Client: I have a nanobody meant to bind an MbcA/ParS/Xre antitoxin family protein from Pseudomonadaceae, and the stretch I have may be just one domain of it. The sequences are these.
Target: MPESGVAEHLEQVEALAIEVFGSRATALAWLASPNFALDGRTPHSLCTTILGALQVRRLLRSIEYGGVL
Starting nanobody: QVKLEESGGGSVQTGGSLRLTCAASGRTSSIDVMGWFRQAPGKEREFVSGIKLSSGTTGYADSVKGRFTISRDNAKNTVDLQMNSLKPEDTAIYYCAAFDPRLGSFMPEAVLYWGQGTQVTVSS

Here is the predicted structure of the unmutated complex.
Amino acid sequence: MPESGVAEHLEQVEALAIEVFGSRATALAWLASPNFALDGRTPHSLCTTILGALQVRRLLRSIEYGGVL
Amino acid sequence: QVKLEESGGGSVQTGGSLRLTCAASGRTSSIDVMGWFRQAPGKEREFVSGIKLSSGTTGYADSVKGRFTISRDNAKNTVDLQMNSLKPEDTAIYYCAAFDPRLGSFMPEAVLYWGQGTQVTVSS
Repeated sequence: MPESGVAEHLEQVEALAIEVFGSRATALAWLASPNFALDGRTPHSLCTTILGALQVRRLLRSIEYGGVL
Repeated sequence: QVKLEESGGGSVQTGGSLRLTCAASGRTSSIDVMGWFRQAPGKEREFVSGIKLSSGTTGYADSVKGRFTISRDNAKNTVDLQMNSLKPEDTAIYYCAAFDPRLGSFMPEAVLYWGQGTQVTVSS
């Protein structure tokens, strides 16, 4: 069962990903794909908790600002 | 620009082994994440394995975990894929890929450079 408030954080993650990648299709593919910065987990799988969603948001902001993971 | 060249493909029987090599040349100083995709007839290109050259961190698709091993030789600018216990389902064109290191992702959209591909055929 997701934590209370996780749906709001998931919406924020999805919106940020679309903004960062400039495409809904690319954002959704990224969210569904294993990520080496997340030990092979998908960003979407972390969004079942508030802390996981916040971790994904930080990753997206790192990408937005040109950071290397 | 960067050029990726695959070698080591071929035909083997079920249970056999092959070793693929990808050699990177050109402006390789910007490359930190490399790996392999494969595409079977009638299917979409799928991730197989990847490696971060600077740390040696690896990733594998579930379908190949325990059977395939990715490794690097930074002095030669090569990445190898050792494929053991091959199955007919492993039959595909295997493509070397260099990934955008900023994305963290092994999705095809994160690939900056593709190789031309090498055929692997596993007969029953």
How does the starting design sit on the target?

Consultant: The model gives no placement it trusts, so no contact can be named yet. Everything I describe, structures and binding effects alike, is predicted; none of it is measured. Numbers simply count along each chain, not by an antibody scheme. The starting design is our first reference.

Client: The first candidate carries R102Q and S105L, both in CDR3, the nanobody's longest loop. Is it a stronger binder?

Consultant: No, it's predicted to be a weaker binder, so the reference stays. R102Q swaps a positive charge for a neutral polar group, and S105L a small polar side chain for a larger greasy one. Neither residue has a dependable contact before or after, so the contacts don't explain the drop.

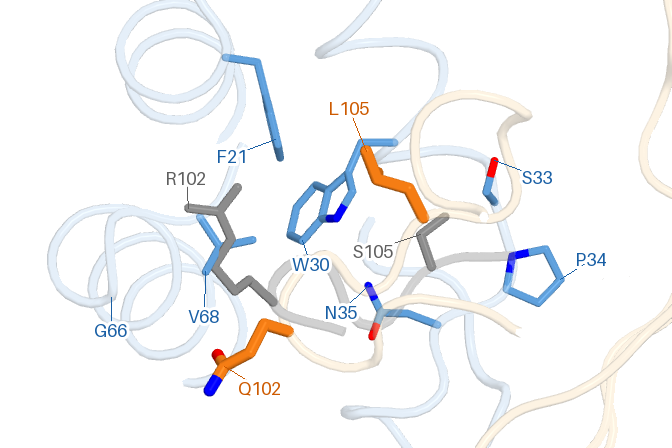
Binder edits R102Q and S105L near the target's W30, P34 and V68, with old side chains gray, new ones orange and target residues blue. Each close-up shows one of several predicted models, with close polar atoms joined by dashes; the text follows the consensus of the predictions, so the two can differ.

Client: Next is G104S, also in CDR3. Were the binder to carry it, how would it fare against the reference?

Consultant: Likely better, and it becomes the new reference. G104 had no trustworthy contact. S104 now pairs backbone to backbone with the target's F36 and rests against the target's F36 and L59. Glycine has no side chain to offer, so even serine's small one may help.

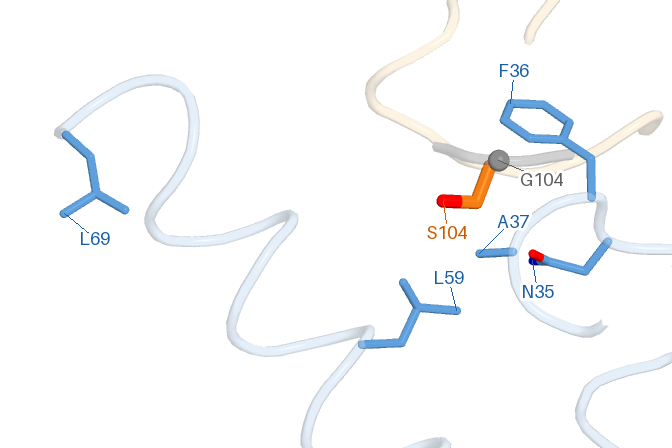
Binder edit G104S beside the target's N35, F36 and L59.

Client: The next candidate joins K52V in CDR2 with P108L in CDR3. Does it hold on to the target more tightly?

Consultant: Seemingly yes, and by a large predicted margin; it is the new reference. K52 already lay against the target's F36, and V52 still does. Valine is uncharged and nonpolar, which probably suits that ring better than lysine. Residue 108 has no lasting contact either way, so the contacts don't show what P108L adds, and the two edits share the credit.

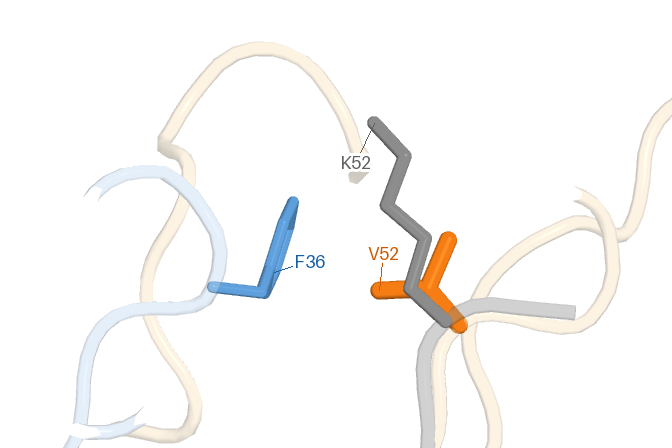
Binder edit K52V against the target's F36.

Client: Now T57H in CDR2, with L103I and F106E in CDR3. Is this candidate a poorer binder than the reference?

Consultant: Yes, a much poorer binder by prediction, and the reference stays. In the reference, T57 leans on the target's F36, L103 makes a backbone hydrogen bond to its W30, and F106 pairs backbone to backbone with its P34 while covering P34 and F36. With the edits, the model loses its confident placement. Glutamate's charge is a likely misfit on that nonpolar surface, but the three edits can't be separated.

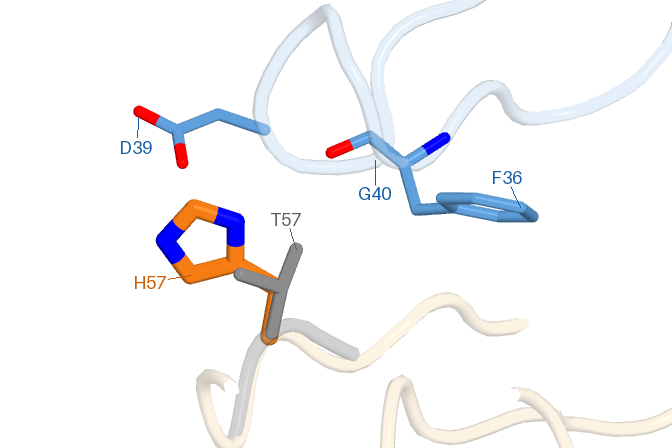
Binder edit T57H, laid onto the earlier design's pose, near the target's F36, D39 and G40.

Client: Then S29D in CDR1, with P101V and S104Y in CDR3. Helpful or harmful to the complex?

Consultant: Helpful, by prediction, and it becomes the reference. The visible change is at 104. S104 hydrogen-bonds to the target's N35, pairs with the backbone of its F36 and touches that ring. Y104 keeps the F36 pairing, bonds to N35 through its own backbone, and spreads over the target's F36, A37, L59 and I63. A large aromatic side chain probably covers this greasy patch better. Residue 101 only grazes F36 before and after, and 29 has no steady contact, so their shares are unknown.

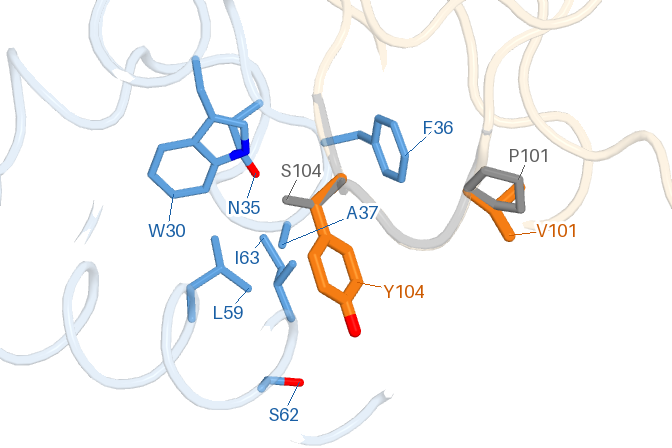
Binder edits S104Y and P101V near the target's F36, A37, L59 and I63.

Client: R102F comes alone. Is that a stronger binder?

Consultant: No, a weaker one, the model predicts, so the reference stays. R102 now rests against the target's V68. F102 gives that up for a glancing touch on the target's I63. Being nonpolar evidently isn't enough here; the aromatic ring seems not to replace arginine's long side chain.

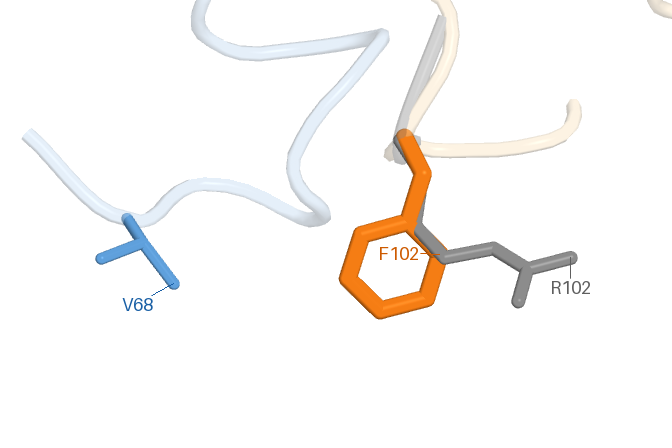
Binder edit R102F near the target's V68.

Client: And Y104G, again alone: how would it fare against the reference?

Consultant: Likely far worse, and the reference stays. G104 keeps both backbone hydrogen bonds, to the target's N35 and F36. What goes is the side chain's cover over the target's F36, A37, L59 and I63. As the only edit, this suggests the tyrosine side chain itself matters a great deal.

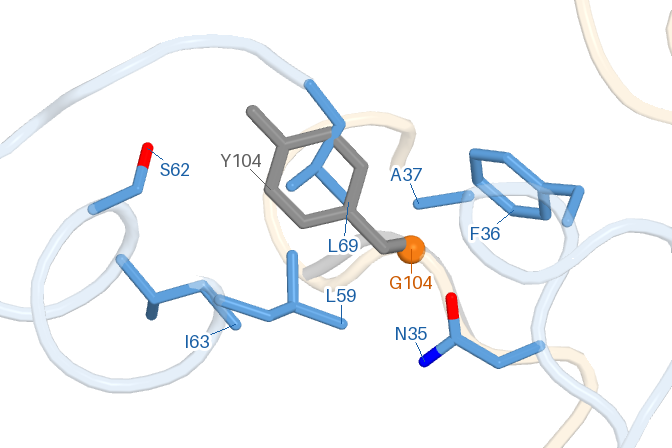
Binder edit Y104G near the target's N35, F36, L59 and I63.

Client: The next has three CDR3 edits: R102G, L103V and Y104W. Does it grip the target more tightly?

Consultant: Seemingly not; its predicted grip loosens greatly, and the reference stays. At stake are R102's and L103's contacts with the target's V68, L103's backbone bond to its W30, and all that Y104 does. None survives in a placement the model trusts. G102 and V103 are smaller than what they replace, which may cost contact, but no single edit can be blamed.

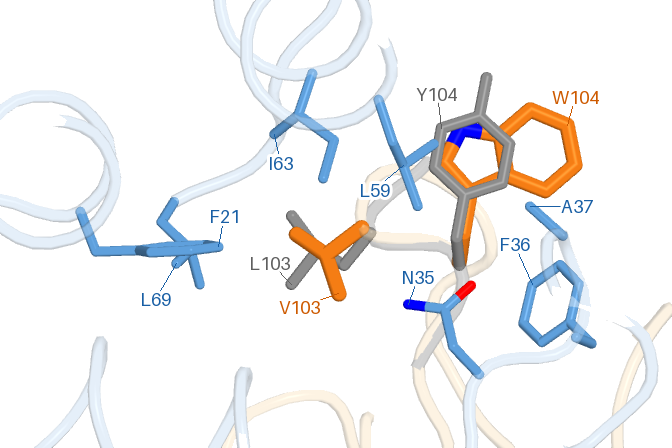
Binder edits Y104W and L103V near the target's F36, L59 and I63.

Client: T57D in CDR2 comes with Y104W and F106N in CDR3. Is this a poorer binder than the reference?

Consultant: Yes, far poorer by prediction; the reference stays. T57 sits on the target's F36 and D39, Y104 on the patch from F36 to I63, and F106 on P34 and F36. No reliable pose remains. D57 would bring a negative charge towards the target's own acidic D39, a plausible source of repulsion, though the other two edits could be as much to blame.

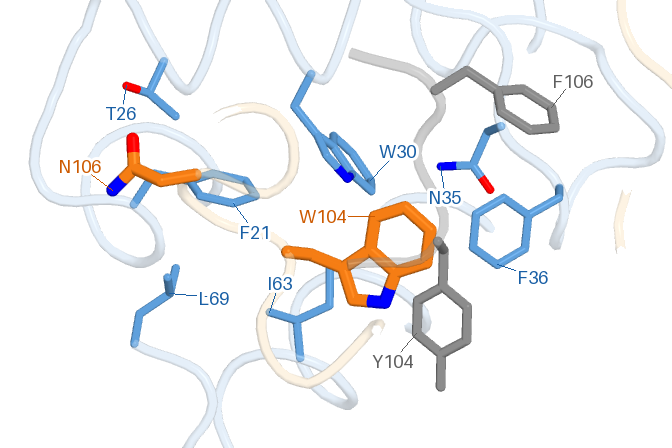
Binder edits Y104W and F106N, laid onto the earlier design's pose, near the target's N35, F36 and I63.

Client: F106I is a single edit in CDR3. Harmful or helpful?

Consultant: Harmful, and severely so by prediction; the reference stays. F106 pairs with the backbone of the target's P34 and lies over P34 and F36. With I106, the confident pose disappears. Isoleucine is also greasy, so greasiness alone doesn't seem to suffice; the flat aromatic ring is probably what is missed.

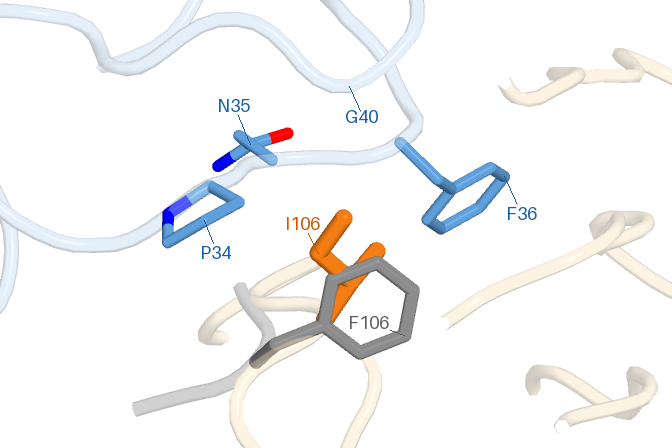
Binder edit F106I near the target's P34, N35 and F36.

Client: Now L103Y, F106Y and E109L, all in CDR3. A stronger binder?

Consultant: No, a much weaker one in the model's view, and the reference stays. L103's contacts with the target's W30 and V68, F106's with its P34 and F36, and E109's light touch on its A29 all lose a dependable placement. Both tyrosines add a polar hydroxyl where a nonpolar side chain sat, perhaps a poor fit, but the trio doesn't show which edit does the damage.

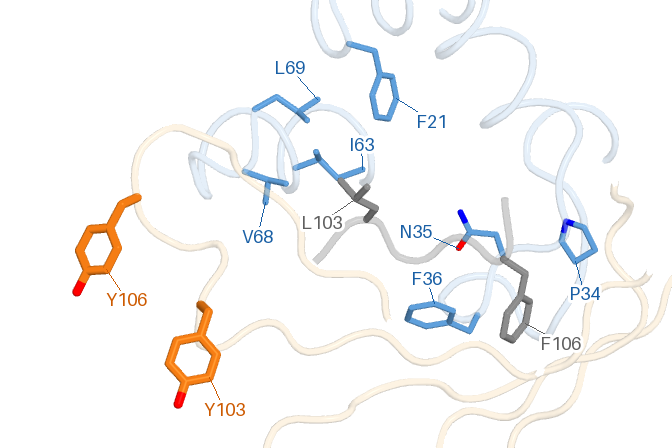
Binder edits L103Y and F106Y, laid onto the earlier design's pose, near the target's P34, F36 and V68.

Client: L103Y returns with R102Y and E109P, again all in CDR3. How would that compare with the reference?

Consultant: Likely far worse; the reference stays. R102 and L103 both rest on the target's V68, and L103 also bonds to its W30 through the backbone. Neither tyrosine has a trustworthy contact. Tyrosine is bulkier than leucine, so crowding at 103 is possible, but the edits remain entangled.

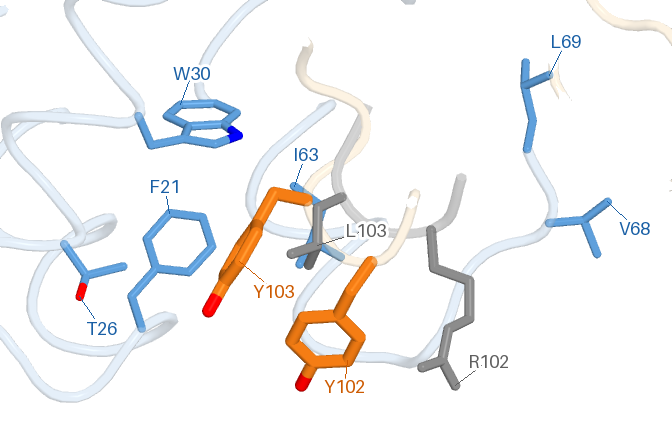
Binder edits L103Y and R102Y near the target's W30, I63 and V68.

Client: M107S is alone, in CDR3. Does it hold the target more tightly?

Consultant: Seemingly not; its predicted grip loosens a lot, and the reference stays. M107 lies snugly on the target's A29 and W30. S107 only skims those two and S33. The binder's E109 gains contact with the target's T26, which evidently doesn't compensate. Serine is short and polar, so it likely covers this nonpolar spot poorly.

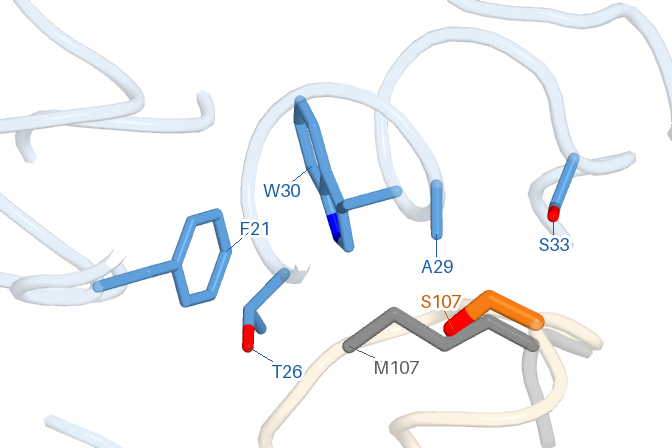
Binder edit M107S near the target's A29, W30 and S33.

Client: Then L103F with M107A, both in CDR3. A poorer binder than the reference?

Consultant: Yes, a far poorer one by prediction; the reference stays. The confident pose is lost, and with it L103's contacts with the target's W30 and V68 and M107's with its A29 and W30. Alanine is nonpolar but much shorter than methionine, so lost reach may contribute. What L103F does by itself stays open.

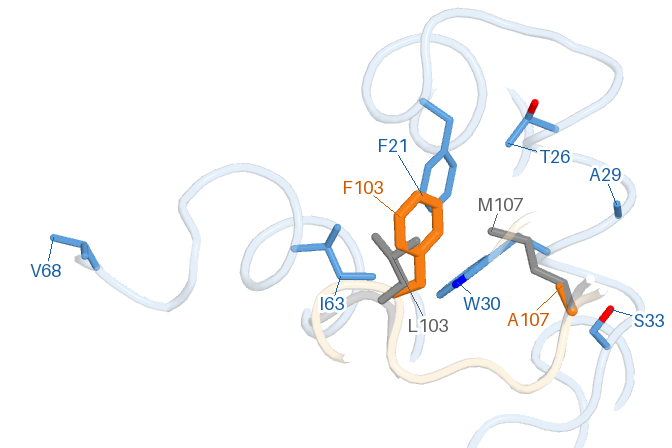
Binder edits L103F and M107A near the target's A29, W30 and V68.

Client: V52I in CDR2, with D100P and V101I in CDR3: harmful or helpful?

Consultant: Harmful, by a wide predicted margin, so the reference stays. V52 packs against the target's F36, V101 brushes it, and D100 brushes F36 and V68. No firm placement is left. V52I and V101I are mild, greasy-for-greasy changes, so the contacts don't explain so large a loss, and D100P can't be singled out.

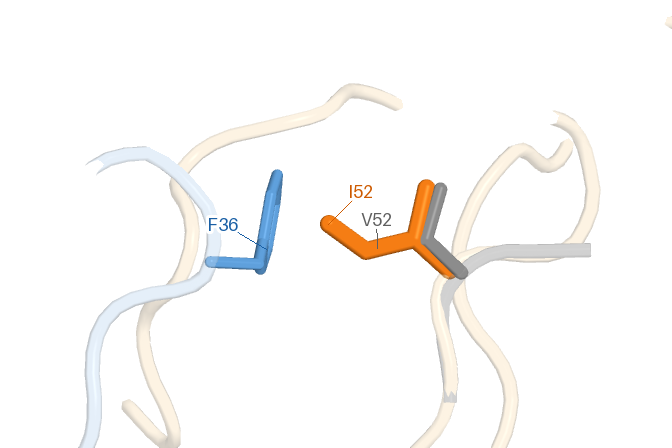
Binder edit V52I, laid onto the earlier design's pose, near the target's F36.

Client: T58P in CDR2 is paired with Y104F in CDR3. Is this a stronger binder?

Consultant: No, a weaker binder is predicted; the reference stays. F104 keeps every contact Y104 had and adds the target's L69. The losses are in CDR2: residue 58 no longer grazes the target's D39 and G40, and neighbouring T57 lets go of F36 and D39. That points towards T58P, without proving it.

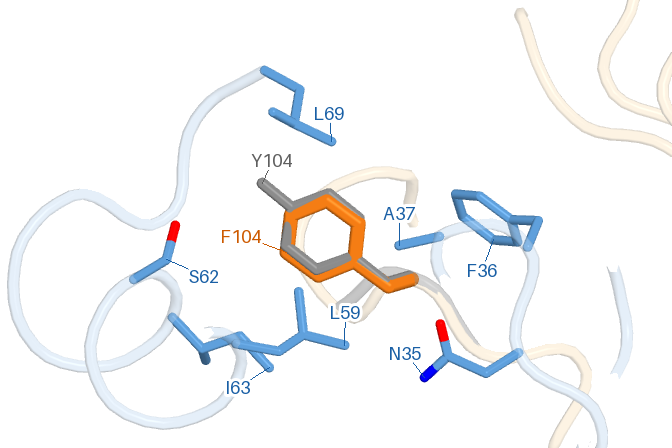
Binder edit Y104F near the target's F36, A37, L59 and I63.

Client: Last, T57V alone in CDR2. How would it fare?

Consultant: Likely on par with the reference, which therefore stays. V57 touches the target's F36 and D39 just as T57 does. The two side chains are similar in size, and threonine's hydroxyl seems dispensable here.

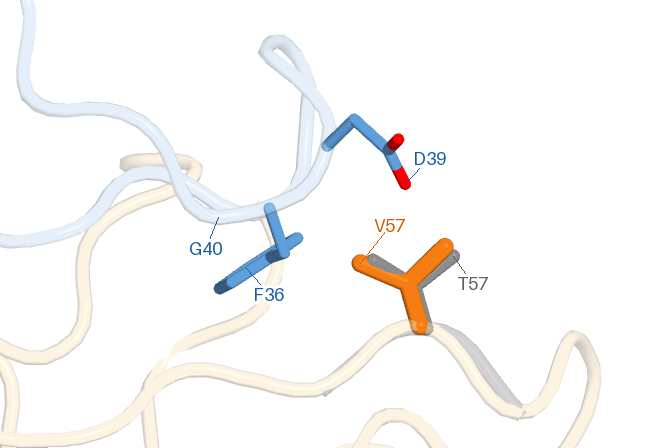
Binder edit T57V near the target's F36, D39 and G40.

Client: So which design comes out best?

Consultant: The one carrying S29D, K52V, P101V, G104Y and P108L, predicted to bind far better than the starting design, and with a confident interface.
Final design: QVKLEESGGGSVQTGGSLRLTCAASGRTDSIDVMGWFRQAPGKEREFVSGIVLSSGTTGYADSVKGRFTISRDNAKNTVDLQMNSLKPEDTAIYYCAAFDVRLYSFMLEAVLYWGQGTQVTVSS

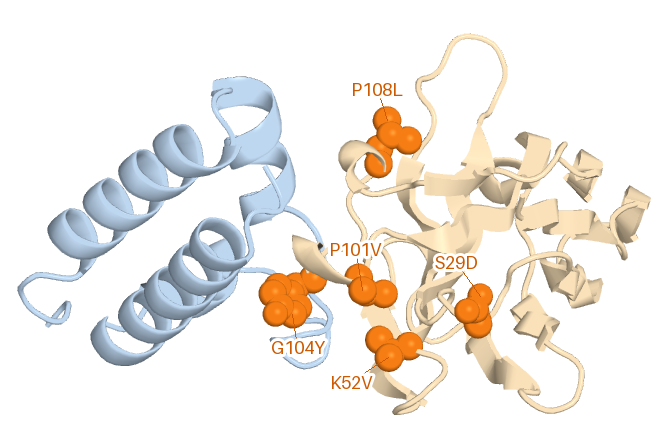
The whole final complex, target pale blue and binder pale orange, with side chains that differ from the start as orange spheres.

Client: What does this target want from a binder?

Consultant: The predictions favor a mostly nonpolar CDR3 laid over the target's greasy surface, with CDR2 closing over F36. Position 104 wants a large aromatic: tyrosine is best so far, glycine costs dearly, phenylalanine keeps the contacts, and tryptophan appears only in failed combinations. Position 106 favors phenylalanine on the target's P34 and F36; isoleucine alone fails. Position 107 wants methionine's long, nonpolar reach to A29 and W30, not serine.

Other lessons are softer. Keep L103, since every replacement fared badly, though always in company. Keep R102 near V68; phenylalanine alone is worse there. At 52, valine looks better than lysine, though it arrived with P108L. At 57, threonine and valine serve equally, while histidine and aspartate appear only in failed groups. V33 on F36 and F47 on P34 also belong to the interface, but neither was varied.

Above all, avoid trimming or adding polarity to the side chains that cover the nonpolar patch. Backbone hydrogen bonds alone don't seem to hold this complex.